Sequence edits in a nanobody against a Bacteroidales nucleotidyltransferase domain-containing protein

Target sequence: MKYGLSDIELNKLREFYARYEDIEEVILYGSRAKGNHKPFSDVDISLVGANLTRSRLNQIAFAIDDLLLPYQFDLSIFHKLTNMELVDHIRRVGISIFCKDCSQPPA

Starting nanobody (VHH): QLQLVETGGGLVKPGGSLRLSCVVSGFAVSIPFFAWVRQAPGKELEWVSTIFSPIDIPYYEDSVRGRFTISTDNAKNTLYLQMSSLKPEDTAVYYCARELFTGEPPVDRFGPWGQGTQVTVSS

Backbone model:
Amino acid sequence: MKYGLSDIELNKLREFYARYEDIEEVILYGSRAKGNHKPFSDVDISLVGANLTRSRLNQIAFAIDDLLLPYQFDLSIFHKLTNMELVDHIRRVGISIFCKDCSQPPA
Amino acid sequence: QLQLVETGGGLVKPGGSLRLSCVVSGFAVSIPFFAWVRQAPGKELEWVSTIFSPIDIPYYEDSVRGRFTISTDNAKNTLYLQMSSLKPEDTAVYYCARELFTGEPPVDRFGPWGQGTQVTVSS
């Protein structure tokens, strides 16, 4: 049980993200990343990917609703964020919950 | 396949200036945070500065605030660290890296690494 999500739910989401070639990484933030969420708190995520567009984000938002999970998802494209307080929050508490090419050990 | 190459180090007298460069290949705009870290002889890695590259929001370790400036040139996929008012304590190998989202503090929060560039501040 992590971030108020079951292992089954987390795996379902991980398989979902993997379907999209332009999603390079998914960052969880907000109350679920801080560990002070309520049972029905939003799932706040920001998507990392150079080729992500607003049109693609809308497609992903519709498709994630079709997973029929009992949560509201708040989606954004990380490199398009302009709110400095939000960027700072994500830097402080953000957790990578999916990453295609992020695991590379130091030399 | 992110690759980072640091240059611009050298020997400089106290009070002097240097500009470090980090050429980033693989992808740059999608990586939200790039950082400079350093390692002095016999010491652990120390975070120096981070930038949110899309709109150039900088962050600095307290001992370098006001003396160092982090910036990017997105057209050249290059990260910079402009160092001024250099002190002997700034002597280190300087590395650029991406900052990772681990929810955890310190050293495993960065990678992959470049090869580093030596900065020596001495009389």

The site on this nucleotidyltransferase domain-containing protein spans helices, strands and loops. The target's helices present hydrophobic F78, M84, V87 and I90 alongside H79, D88 and R91. Its strands add E24, E25, I27, I95 and S96, and its loops include A50, T82 and G94. Numbering runs sequentially along each chain, not by an antibody scheme.

All structures and effects on binding here are computed predictions, not measurements. Each design makes one edit to the reference, the best sequence so far, which is initially the starting nanobody.

Design 1. Problem: Is Y59L positive, negative or neutral for affinity? Solution: Strongly negative, by prediction. In the reference, Y59 of CDR2 lies against target R91, an arrangement that suits an aromatic ring and a flat, charged group. With leucine, the nanobody cannot be placed reliably on the target, so there are no new contacts to explain the drop.

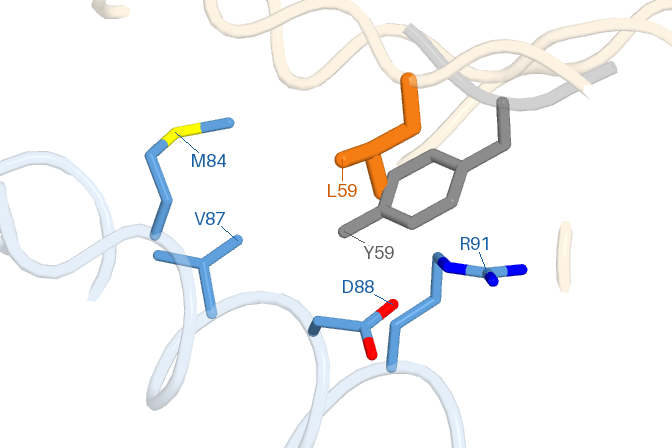
Y59L, with the old side chain in gray, the new one in orange, and target M84, V87, D88 and R91 in blue. Here and below, any dashes link polar atoms that lie close in one sampled model; the discussion ignores those that don't recur across predictions.

Design 2. Problem: Is binding stronger or weaker with S30W? Solution: Stronger, as modelled. S30 in CDR1 hydrogen-bonds to target E24 and touches G49 and A50. Tryptophan gives up that bond but keeps target A50 and reaches H79, while binder E104 gains contact with target R92 and V93. The broad ring plausibly buries enough surface to repay the lost bond. S30W joins the reference.

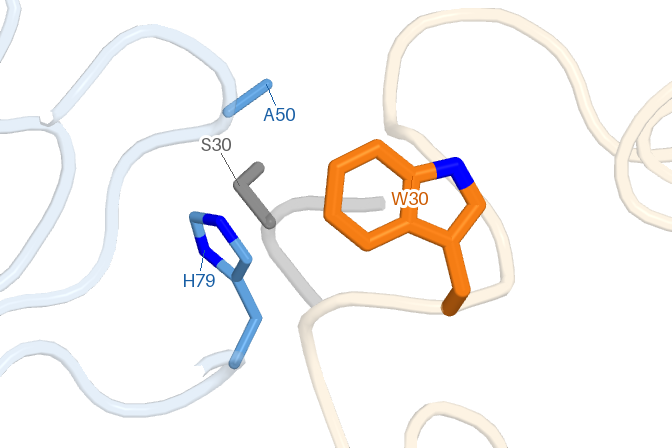
S30W beside target A50 and H79, with the old binder laid onto the new pose.

Design 3. Problem: Does the nanobody bind better with P58T? Solution: Yes, it is predicted to. Neither proline nor threonine at this CDR2 position touches the target consistently, so contacts do not explain the gain. Removing proline's backbone constraint may help its neighbors settle. P58T is carried forward with S30W.

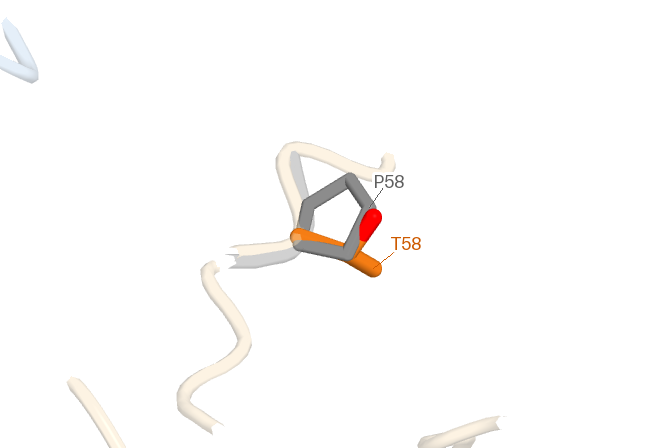
P58T, with no target residue close enough to be drawn.

Design 4. Problem: Is G103W an upgrade? Solution: No, a predicted downgrade. G103 in CDR3 makes a backbone hydrogen bond with target G94. Tryptophan instead rests against target S96, C99, C102 and Q104. The pose shifts, and binder F101 loses target I95 and S96. The new contacts, including a backbone bond from binder T102 to target S96, apparently fail to compensate. Glycine stays.

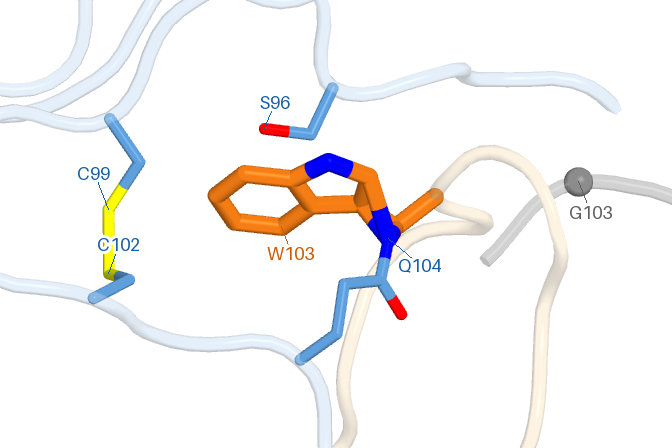
G103W near target S96, C99, C102 and Q104, with the old binder laid onto the new pose.

Design 5. Problem: Does binding get better or worse with F101M? Solution: Worse, in the prediction. F101 in CDR3 contacts target I27, F78, I90, I95 and S96. Methionine retains much of this and touches target G94, but loses F78 and S96, including a backbone bond to the latter. Binder G103 also loses its backbone bond. A flexible chain probably fills this hydrophobic patch less well than a ring.

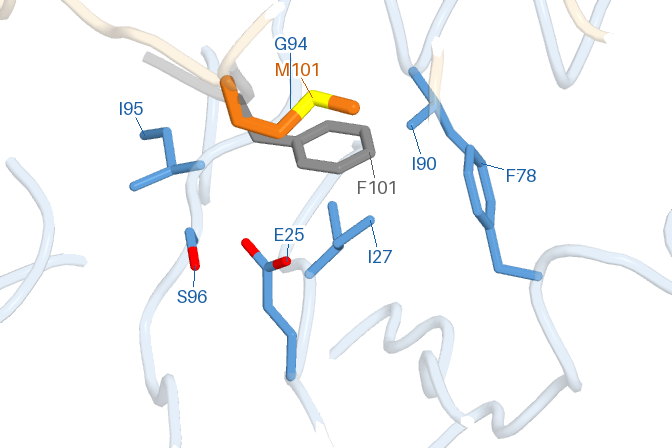
F101M among target I27, F78, I90, G94, I95 and S96.

Design 6. Problem: Would leaving out F33L mean missing a better binder? Solution: No, computed binding declines sharply. F33 in CDR1 spans target F78, V87 and R91, whereas leucine reaches only F78. The pose shifts, and binder Y59 loses its hydrogen bond to target D88. Leucine is hydrophobic too, but seems too small to bridge these helical residues.

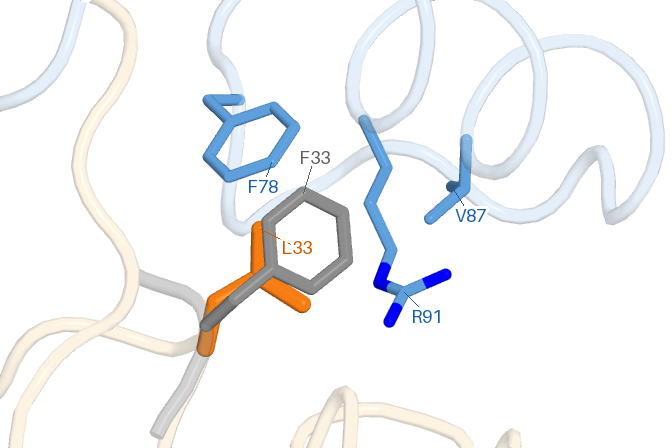
F33L with target F78, V87 and R91.

Design 7. Problem: Does Y59S rate as positive, negative or neutral for affinity? Solution: Neutral, as computed, so the reference is unchanged. Serine loses tyrosine's hydrogen bond to target D88 and only grazes R91. New contacts elsewhere, such as binder F27 with target V48 and binder I55 with target M84, may compensate. The ring therefore looks dispensable, and its loss alone cannot explain Y59L.

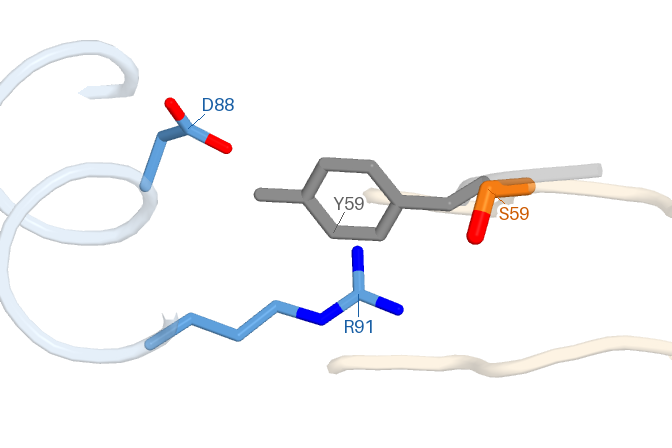
Y59S with target D88 and R91.

Design 8. Problem: Which word fits binding with F52L, stronger or weaker? Solution: Weaker, by a wide predicted margin. F52 in CDR2 sits against target F78, H79 and V87. Leucine keeps only the first, and binder I55 loses target T82. The flat ring appears to cover a stretch of surface that a branched chain cannot.

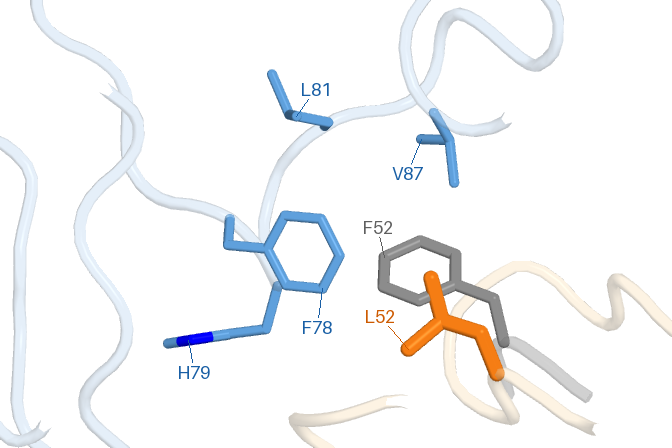
F52L with target F78, H79, L81 and V87.

Design 9. Problem: Does F52V make the nanobody bind better? Solution: No, it is expected to bind far worse. Valine is shorter still, and no dependable binding pose emerges. Losing the ring's contacts with target F78, H79 and V87 is a likely cause, though the uncertain structure cannot confirm it.

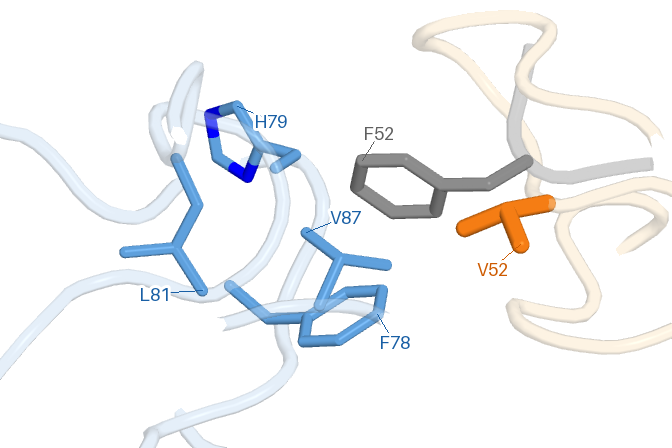
F52V with target F78, H79, L81 and V87.

Design 10. Problem: Is F101N an upgrade? Solution: No, it is modelled as a downgrade. Asparagine keeps the backbone bond to target S96 and hydrogen-bonds to the backbone of target G94, which loses its bond to binder G103. The ring's contacts with target I27, F78, I90 and I95 disappear. A polar bond seems a poor trade for that hydrophobic burial.

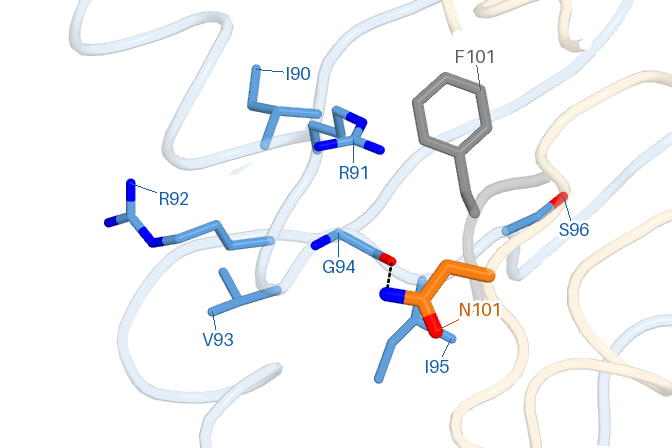
F101N beside the target stretch from I90 to S96.

Design 11. Problem: Does F52N change binding for better or worse? Solution: For worse, the prediction says. Asparagine only brushes target F78 and V87 and misses H79, while binder F33 and I57 both lose target V87. The penalty is smaller than with leucine or valine, suggesting that phenylalanine's shape matters more than hydrophobicity alone. The contacts do not explain why asparagine costs less.

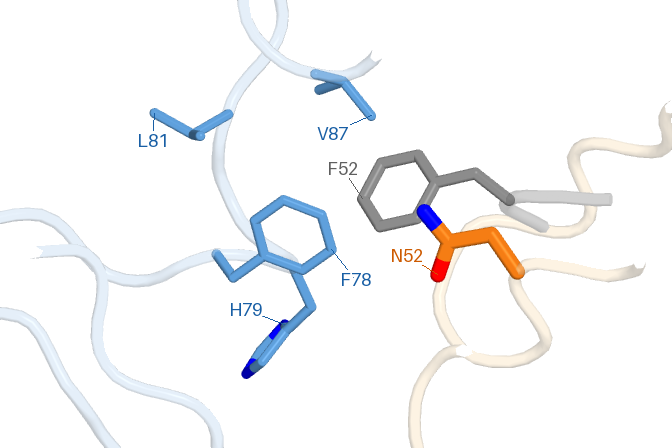
F52N with target F78, H79, L81 and V87.

Design 12. Problem: Would skipping F33R mean passing over a better binder? Solution: No, predicted binding falls steeply. Arginine holds no lasting target contact, and the nanobody adopts a different pose. A positive charge is probably unwelcome where phenylalanine meets the target's hydrophobic F78 and V87 and its positive R91.

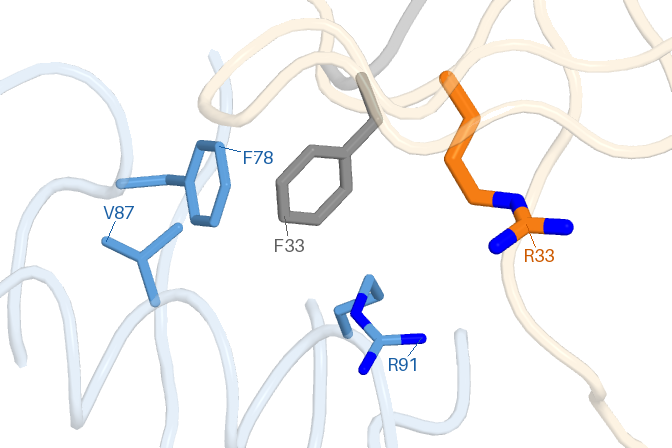
F33R with target F78, V87 and R91.

Design 13. Problem: Is the effect of I55D on affinity positive, negative or neutral? Solution: Heavily negative, as computed. I55 in CDR2 leans on target T82, and with aspartate the complex has no reliable arrangement. One possible reason is the cost of stripping water from a charged group where a nonpolar chain sits in the reference.

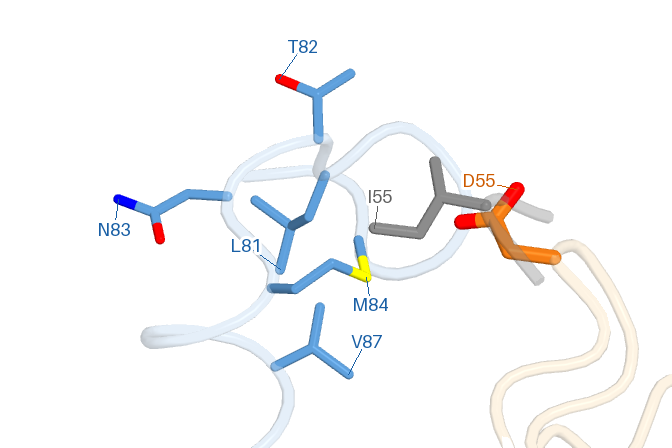
I55D near target L81, T82, N83, M84 and V87.

Design 14. Problem: Does L100R make binding stronger or weaker? Solution: Neither; the predictions are about equal. L100 in CDR3 has no consistent target partner, and arginine merely skims target C102. Binder P32 gains contact with target F78 and H79, while CDR3 loses its backbone bonds to target G94 and S96. These changes may cancel, and the reference keeps leucine.

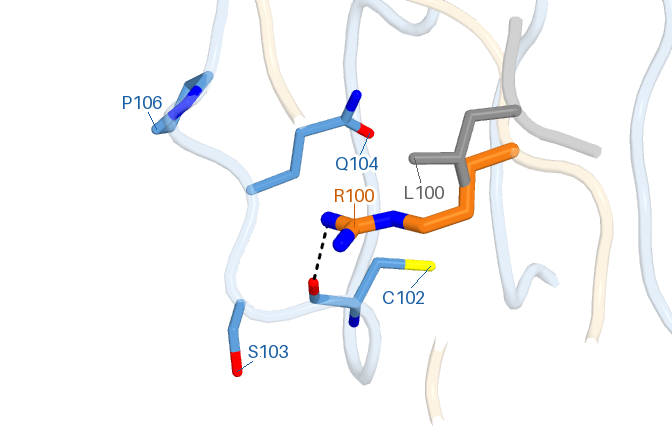
L100R near target C102, S103, Q104 and P106.

Design 15. Problem: Does the nanobody bind better with P32A? Solution: Yes, modelled binding improves. Proline and alanine at this CDR1 position both make only glancing contact with target F78. Binder I55 gains target M84, while binder F101 loses its backbone bond to target S96. The contacts offer no clear explanation, though a less constrained loop may fit better. P32A enters the reference.

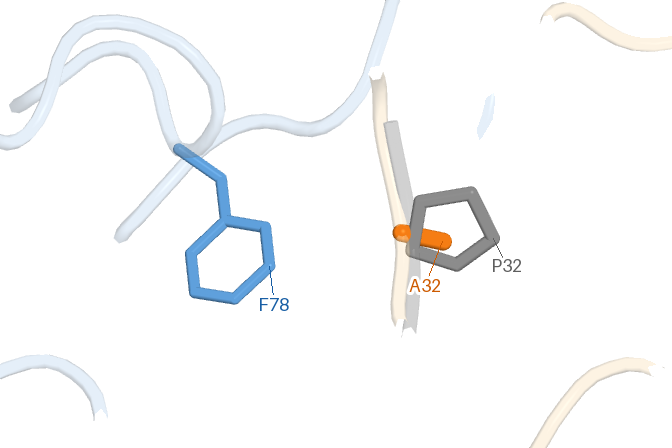
P32A beside target F78.

Design 16. Problem: Is I55W an upgrade? Solution: No, a downgrade is predicted. Isoleucine now touches target T82 and M84. Tryptophan keeps T82, contacts target L81 and hydrogen-bonds to its backbone, but loses M84. Binder Y59 also loses its bond to target D88. The bulky ring may disturb the fit along the helix, and isoleucine stays.

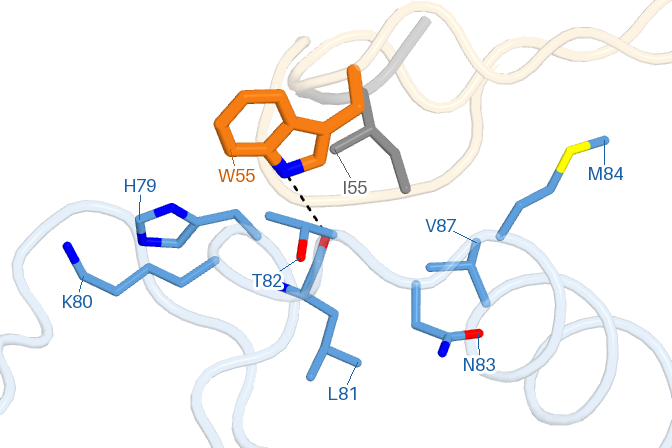
I55W near target H79, L81, T82, M84 and V87.

The best design overall is S30W+P32A+P58T, predicted to bind far better than the starting nanobody, with a confidently modelled interface.

Final sequence: QLQLVETGGGLVKPGGSLRLSCVVSGFAVWIAFFAWVRQAPGKELEWVSTIFSPIDITYYEDSVRGRFTISTDNAKNTLYLQMSSLKPEDTAVYYCARELFTGEPPVDRFGPWGQGTQVTVSS

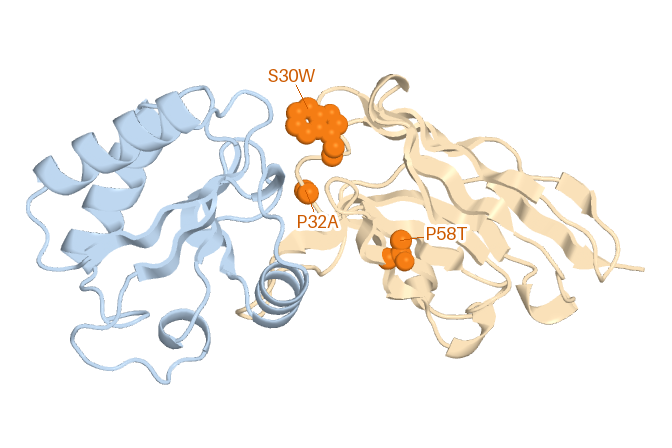
The final complex, with the target in pale blue, the binder in pale orange, and the side chains changed by S30W+P32A+P58T as orange spheres.

What does this target want from a binder? The predictions favor three phenylalanines around target F78. Binder F33 and F52 cover the helical surface that includes target V87, and binder F101 fills the patch formed by target I27, I90 and I95. Every replacement tried at these positions lowers predicted binding. Binder R98 and E99 add salt bridges to target E25 and R91, respectively, though no edit tests their value.

Around that core, the predictions favor a broad aromatic side chain at binder position 30, a compact hydrophobic one at 55 and glycine at 103. They also prefer alanine at 32 and threonine at 58 over proline, despite little direct contact. Position 59 accepts tyrosine or serine but not leucine, and position 100 accepts leucine or arginine. The changes to avoid are removing any of the three core rings, placing arginine at 33 or aspartate at 55, and adding tryptophan's bulk at 55 or 103.